# Designing a minibinder against 5-hydroxyisourate hydrolase

The target is 5-hydroxyisourate hydrolase from Callorhinchus milii: MSIRRLQRVQDHFLTVKGKDSAACSMPTSPLTTHILNTAQGVPAASVAISISRLESQGWTEVAKGITNSDGRCPGLFTPQTFSAGTYKMQFETGDYWQSLQQSSVYPYVQIVFNISDVSQKYHIALLLSPFSYTTYRGS

The starting design is a 65-residue minibinder: SIEEEIRIVEEMIEDTQREIRNLKRYYEKLPDDDESRDYIERAIEDFERRERRLRRILYILKAQQ

Structure prediction before any mutation:
Amino acid sequence: MSIRRLQRVQDHFLTVKGKDSAACSMPTSPLTTHILNTAQGVPAASVAISISRLESQGWTEVAKGITNSDGRCPGLFTPQTFSAGTYKMQFETGDYWQSLQQSSVYPYVQIVFNISDVSQKYHIALLLSPFSYTTYRGS
Amino acid sequence: SIEEEIRIVEEMIEDTQREIRNLKRYYEKLPDDDESRDYIERAIEDFERRERRLRRILYILKAQQ
């Protein structure tokens, strides 16, 4: 039995039995995001995000979260089944700028995209400034 | 006026240059395996291309004065 690191929060126990040598790997999310404030050169923290999938009666929310200090939202979207379809990410960027005592012409940002190959990973990035935004699909 | 158009393009160039510097600075701090590296490299290239186009527009505008 090997015990290594009790003070490590994420890697608490690696043991032979129930918490044993099988490292608990969380599945990587097939859909992630990252938000940068390029006007100030910092990640955009505390941005509320929602993800919806287009279904026959309209948009169904399938996830929501808030960006951390790195401008990321780990664990935002971890579906049991990743389905092809049309997805929408909504970013509450107006509230973000307001928290910085700035204004923006955009009360929020929506990015709508198709997923047809569920074996791929989709990283949707958003670069923000007060008067413009740019999105990239990463890998 | 031509003068007003020149001022607007000059401000766009300055904003673009600042954003490029910010992206490069952030990129330099990323771990080598960070999933953001790929899109940031493309963003830097796109913003650098945008700056070159703006400088060409500025050259044309100044030639009309």

The site spans target strands carrying H34, L36, H123, L127 and Y136, and loops carrying T38 and R72. The binder meets it with two helices and the loop between them. All structures and binding outcomes here are computer predictions, not measurements. Each design is built from, and compared with, the best one so far, called the template.

Design 1. A43->S and D46->A change two residues in the binder's second helix: A43 rests against target Y136, and D46 hydrogen-bonds to it. According to the prediction, the pair makes the binder far worse at holding the target. No reliable bound structure emerges. Disturbing two contacts with one tyrosine is a plausible cause.

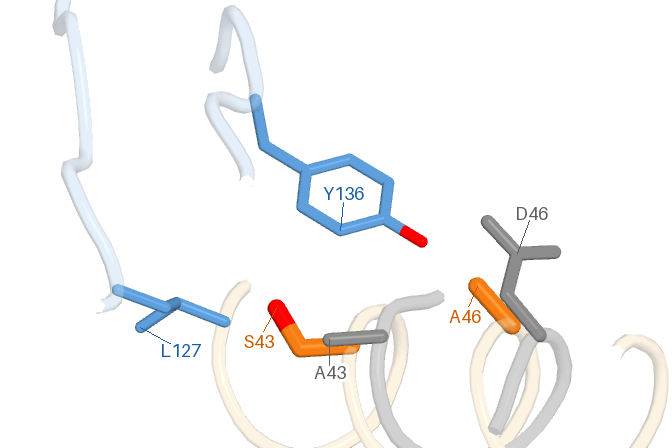
A43->S and D46->A near target L127 and Y136, with old side chains in gray, new ones in orange and target residues in blue. These views use one predicted model apiece and draw its polar contacts as dashes; the text goes by what most predictions agree on, which may be fewer bonds.

Design 2. N22->A replaces a first-helix residue that hydrogen-bonds to the backbone of target T38 and touches target G41, while A43->P replaces the alanine against target Y136. Modeling suggests that the binder loses a great deal of affinity. Its placement becomes uncertain. The missing amide or a proline-distorted helix could be responsible.

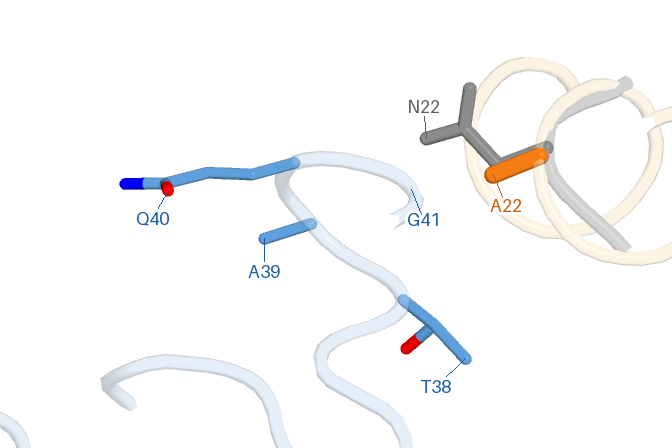
N22->A, laid onto the earlier pose beside target T38, A39, Q40 and G41.

Design 3. E4->R, in the first helix, and D32->E, in the loop, alter residues with no steady target contact. If tested, this design should come out ahead of the template. Neither new residue makes a steady contact either, so the gain has no clear explanation. Both substitutions are carried forward.

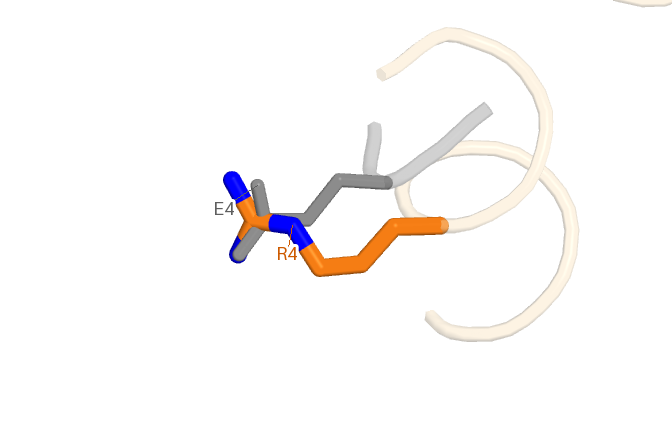
E4->R, with no target residue close enough to draw.

Design 4. R42->E changes a second-helix residue that lies against target Y136 and hydrogen-bonds to the backbone of target R137. I57->E is farther along that helix, outside the interface. The prediction is that the binder holds the target better, and this becomes the template. The binder shifts: E42 loses the backbone bond but still touches target Y136, binder D46 now also presses against that ring, and binder Y39 leaves target L127. Closer packing around the target tyrosine may help, though neither substitution can be credited alone.

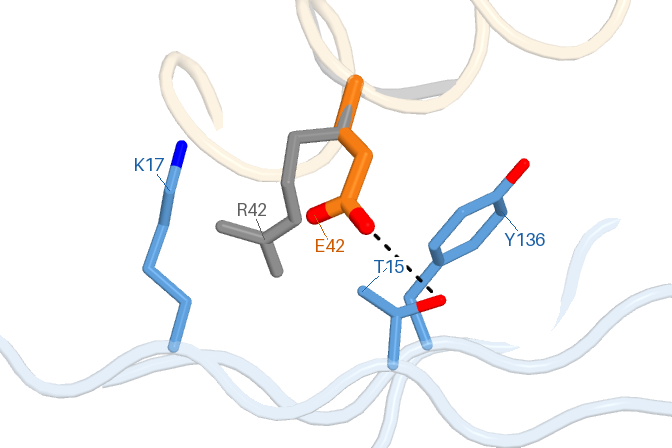
R42->E near target T15, K17 and Y136, with the old binder laid onto the new pose.

Design 5. Y26->F removes the hydroxyl from a first-helix tyrosine that hydrogen-bonds to target H34 and lies across target H34, L36 and P43. A43->V enlarges the residue facing target Y136. Modeling suggests a large loss of affinity. F26 keeps only target L36 and P43, while V43 adds target L127. In the shifted complex, binder I40 and E42 lose their packing. The lost histidine contact, crowding by valine, or both may be to blame.

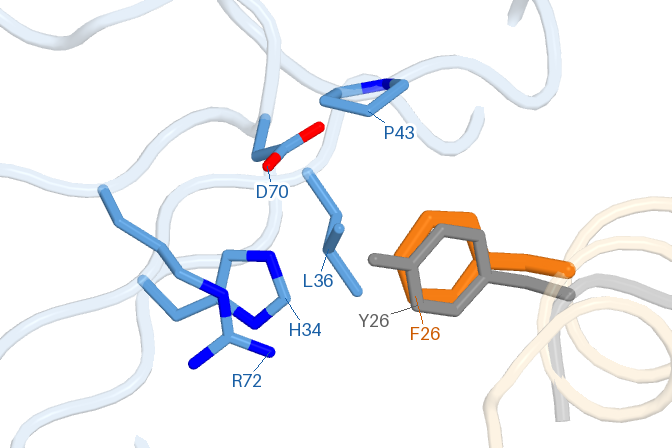
Y26->F among target H34, L36, P43, D70 and R72.

Design 6. E11->R changes a first-helix residue outside the interface, and S36->A removes a second-helix hydroxyl that hydrogen-bonds to target H34 and R72. This design is expected to come out about level with the template, which stays. The binder shifts, and A36 only grazes those two residues, suggesting that the serine's bonds add little net benefit.

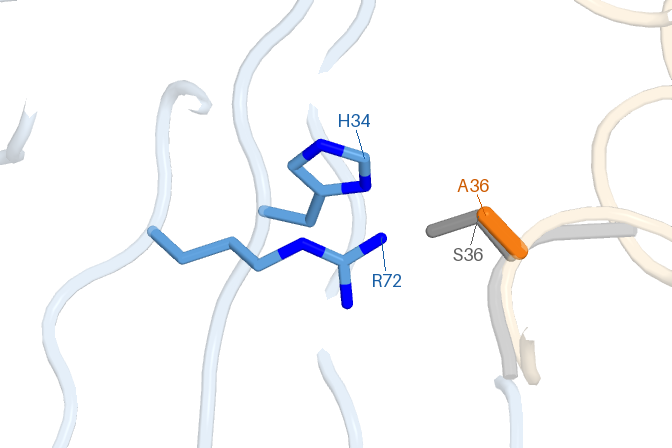
S36->A beside target H34 and R72, with the old binder laid onto the new pose.

Design 7. Y39->R and F47->L replace two aromatics in the second helix. Y39 hydrogen-bonds to target H34 and touches target H123, A125 and Y136, while F47 touches target L127. According to the prediction, the binder becomes far worse at holding the target. R39 reaches target A125, Y136 and G138 but neither histidine, L47 has no steady contact, and binder S36 trades target R72 for H123. The rings probably cover this surface better than their replacements do.

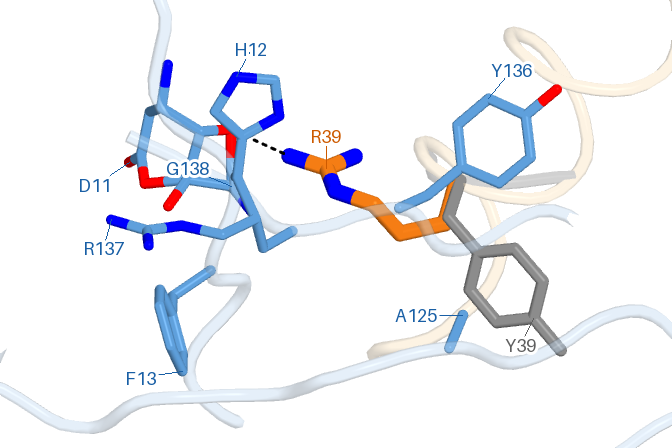
Y39->R near target A125, Y136, R137 and G138, with the old binder laid onto the new pose.

Design 8. A43->R and D46->T replace two residues lying against target Y136, with D46 also supplying a hydrogen bond. Modeled affinity falls sharply, and no dependable pose is found. Arginine may be too large for the alanine's space, and threonine may not reproduce the aspartate's bond.

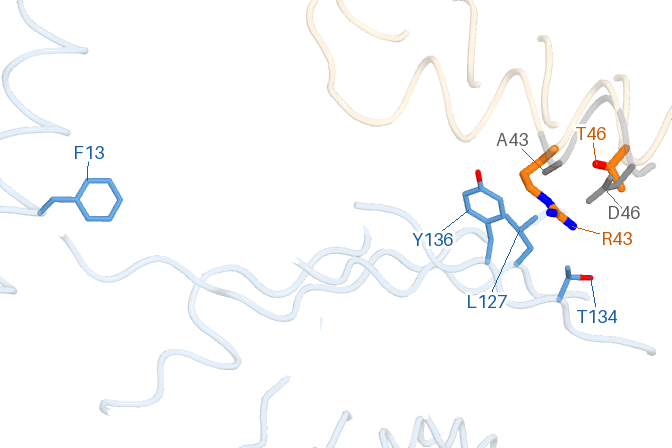
A43->R and D46->T near target F13, L127, T134 and Y136.

Design 9. V9->I changes a first-helix residue with no steady contact, and A43->S adds a hydroxyl next to target Y136. If tested, this design should fall far behind the template. S43 loses the tyrosine and only brushes target L127, and binder Y26 loses its bond to target H34 as the pose moves. Since V9->I is conservative and outside the interface, the likelier cause is a polar group where a methyl used to fit.

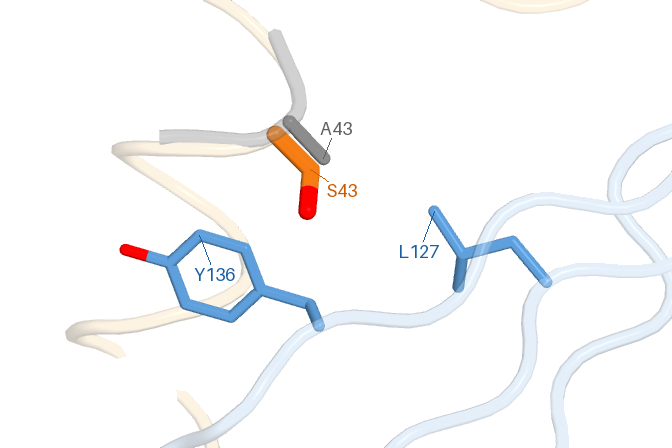
A43->S beside target L127 and Y136.

Design 10. S36->A again removes the hydroxyl bonded to target H34 and R72, now with L61->V at a noncontacting second-helix position. The binder is predicted to be no better or worse at holding the target, and the template stays. A36 makes only glancing contact, and binder F47 leaves target L127. The serine again looks dispensable.

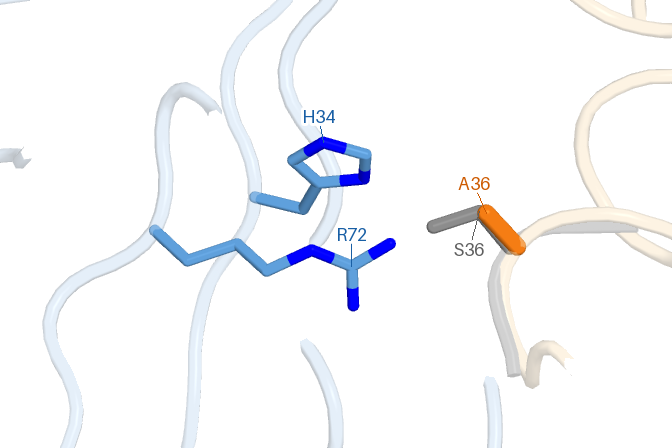
S36->A near target H34 and R72, with the old binder laid onto the new pose.

Design 11. D15->K reverses a charge in the first helix, and E57->D shortens a side chain in the second. Neither old residue has a steady target contact. Modeling suggests that the binder retains its affinity, and the template is unchanged. The pose shifts and K15 just reaches target F131, probably too lightly to matter.

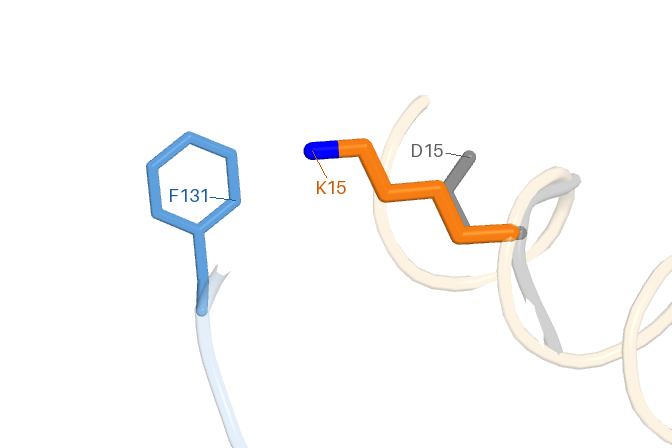
D15->K near target F131, with the old binder laid onto the new pose.

Design 12. E11->D shortens a noncontacting residue, while D34->W replaces the loop aspartate that forms a salt bridge with target R72. This design is expected to finish far behind the template. W34 finds no steady partner. The shifted binder pairs its D33 with target R72 and its D38 with target S139, but these contacts apparently cannot make up for the original arrangement.

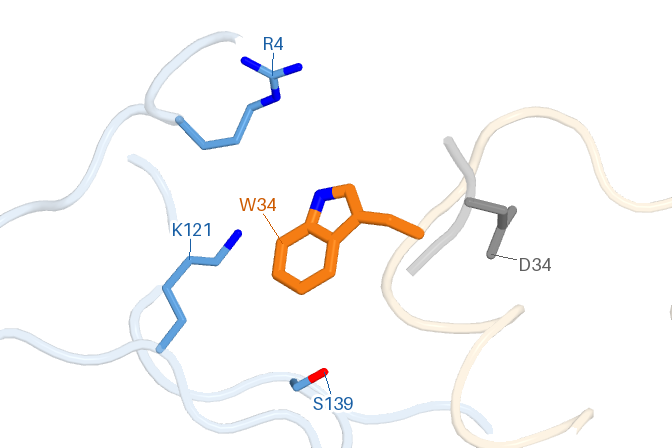
D34->W with target R4, K121 and S139, the old binder laid onto the new pose.

Design 13. A43->G removes the methyl against target Y136, and D46->F puts a ring in place of the carboxylate bonded to it. According to the prediction, the binder's hold becomes far weaker. It has no well-defined bound position. Glycine may loosen the helix and leave a gap, while phenylalanine cannot supply the hydrogen bond.

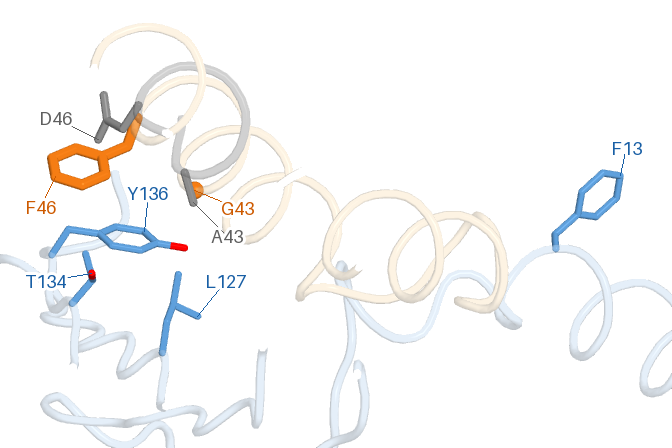
D46->F and A43->G near target F13, L127, T134 and Y136.

Design 14. E45->P and I60->E change two second-helix residues with no steady target contact. Modeling suggests that the binder gains affinity, and both substitutions join the template. Neither new residue engages the target, but the pose shifts so that binder Y39 regains target L127 and binder I40 leaves target L36. Proline usually disrupts a helix, and these contacts do not clearly explain the gain.

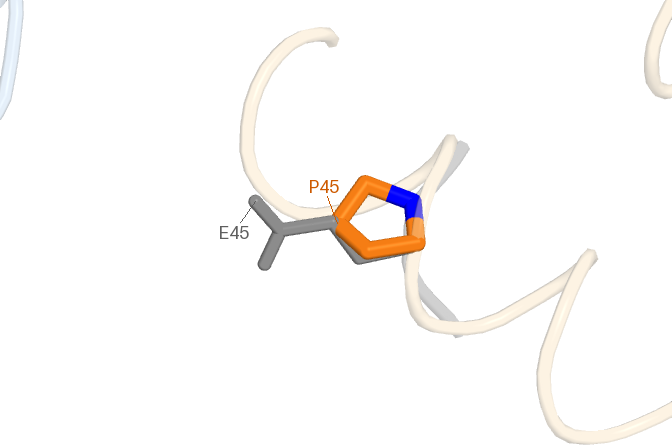
E45->P, with the old binder laid onto the new pose and no target residue close enough to draw.

Design 15. L23->N makes a first-helix contact with target T38 polar, and E42->W puts a bulky ring where glutamate touches target Y136. If tested, this design should come out far behind the template. The binder cannot be placed with confidence. Lost hydrophobic packing or crowding by tryptophan could each contribute.

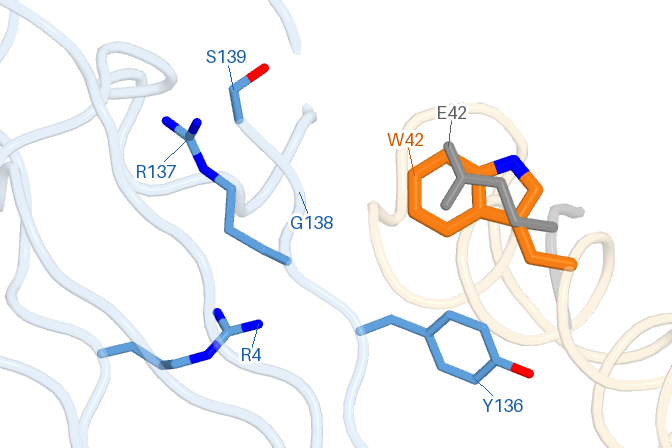
E42->W near target Y136, R137, G138 and S139.

Design 16. S36->E replaces the serine bonded to target H34 and R72, and E42->Q neutralizes a residue against target Y136. The binder is predicted to be worse at holding the target. E36 keeps the histidine bond and forms a salt bridge with target R72, and Q42 keeps its packing. However, the pose shifts, binder Y26 loses target H34, and binder E35 loses its bond to target T32. The longer glutamate may gain its contacts at its neighbors' expense.

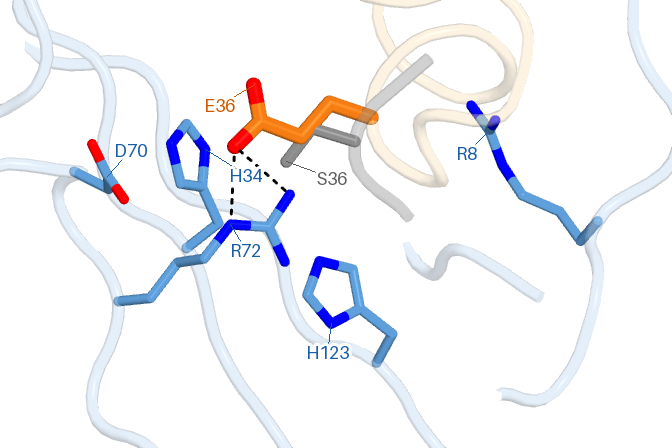
S36->E among target H34, D70, R72 and H123.

Design 17. E35->D shortens a second-helix residue that hydrogen-bonds to target T32 and touches target H123. D38->G changes a nearby binder residue with no steady contact. Modeled affinity is about the same, so the template stays. D35 trades the old contacts for a salt bridge with target R72, which may compensate.

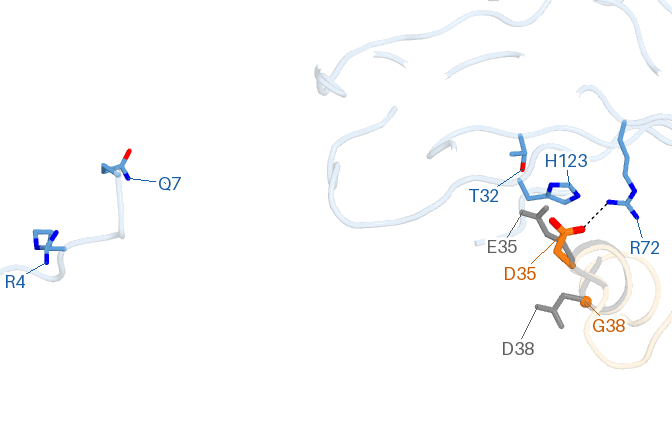
E35->D and D38->G near target T32, R72 and H123.

Design 18. S36->A removes the bonds to target H34 and R72 once more, alongside E41->K at a noncontacting second-helix position. If tested, this design should be about level with the template, which is kept. A36 scarcely meets its former partners, and binder E35 loses its bond to target T32. None of these hydrogen bonds appears essential.

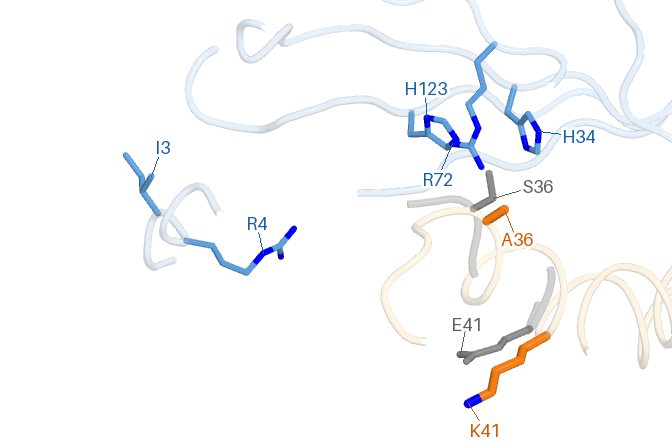
S36->A and E41->K near target H34, R72 and H123.

Design 19. Y27->Q changes a first-helix residue with no steady contact, and A43->F puts a large ring in place of the methyl against target Y136. According to the prediction, the binder becomes far worse at holding the target. F43 touches target L127, T134, T135 and Y136, and binder E42 gains a bond to that tyrosine. But binder E35 loses target T32 and H123, and binder Y39 loses target L127. The ring probably wedges the helix out of position.

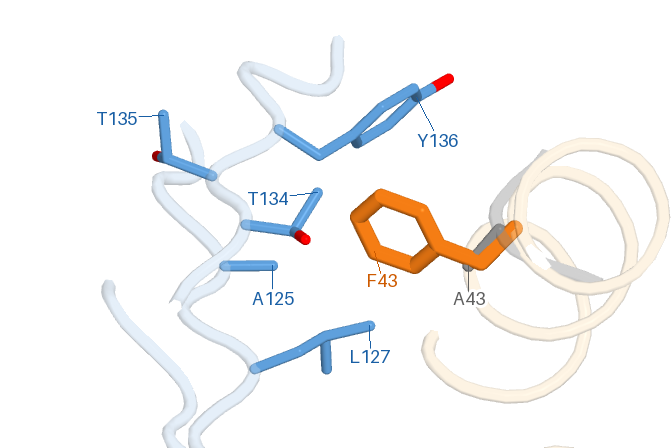
A43->F among target A125, L127, T134, T135 and Y136.

The best overall is design 14, predicted to bind far better than the start: SIEREIRIVEEMIEDTQREIRNLKRYYEKLPEDDESRDYIEEAIPDFERRERRLRRELYELKAQQ

It carries E4->R, D32->E, R42->E, E45->P, I57->E and I60->E. Only position 42 steadily touches the target, and the substitutions arrive in pairs, so their individual contributions are unknown.

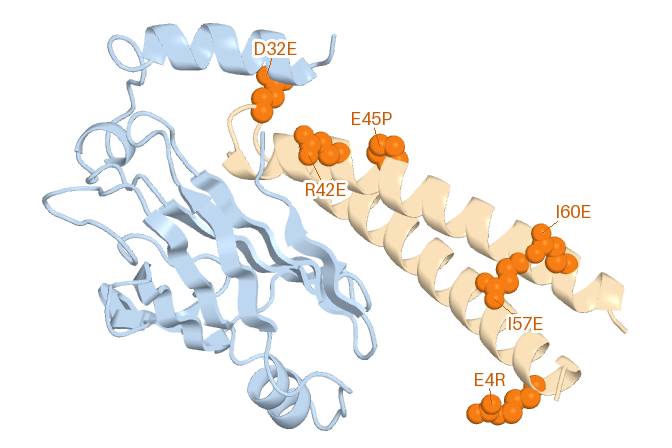
The final complex, with the target in pale blue, the binder in pale orange and side chains that differ from the start as orange spheres.

What does this target want from a binder? The predictions favor tyrosines at binder positions 26 and 39, each hydrogen-bonding to target H34 while covering the neighboring strand surface. Against target Y136 they favor alanine at binder position 43, flanked by E42 and a hydrogen-bonding D46. Every design that replaces A43, whether with something smaller, larger or more polar, is predicted to be far worse, although each also has a second substitution.

They also favor keeping the acidic binder D34 opposite target R72. Binder E19, N22 and L23 along the target's T38 loop, and binder F47 against target L127, extend the interface. There is more freedom at binder position 35, which accepts either acid, and 36, which accepts serine or alanine. The predictions argue against removing the interface tyrosines or adding bulk at binder positions 34, 36, 42 and 43, where even a side chain that gains contacts can come with losses elsewhere.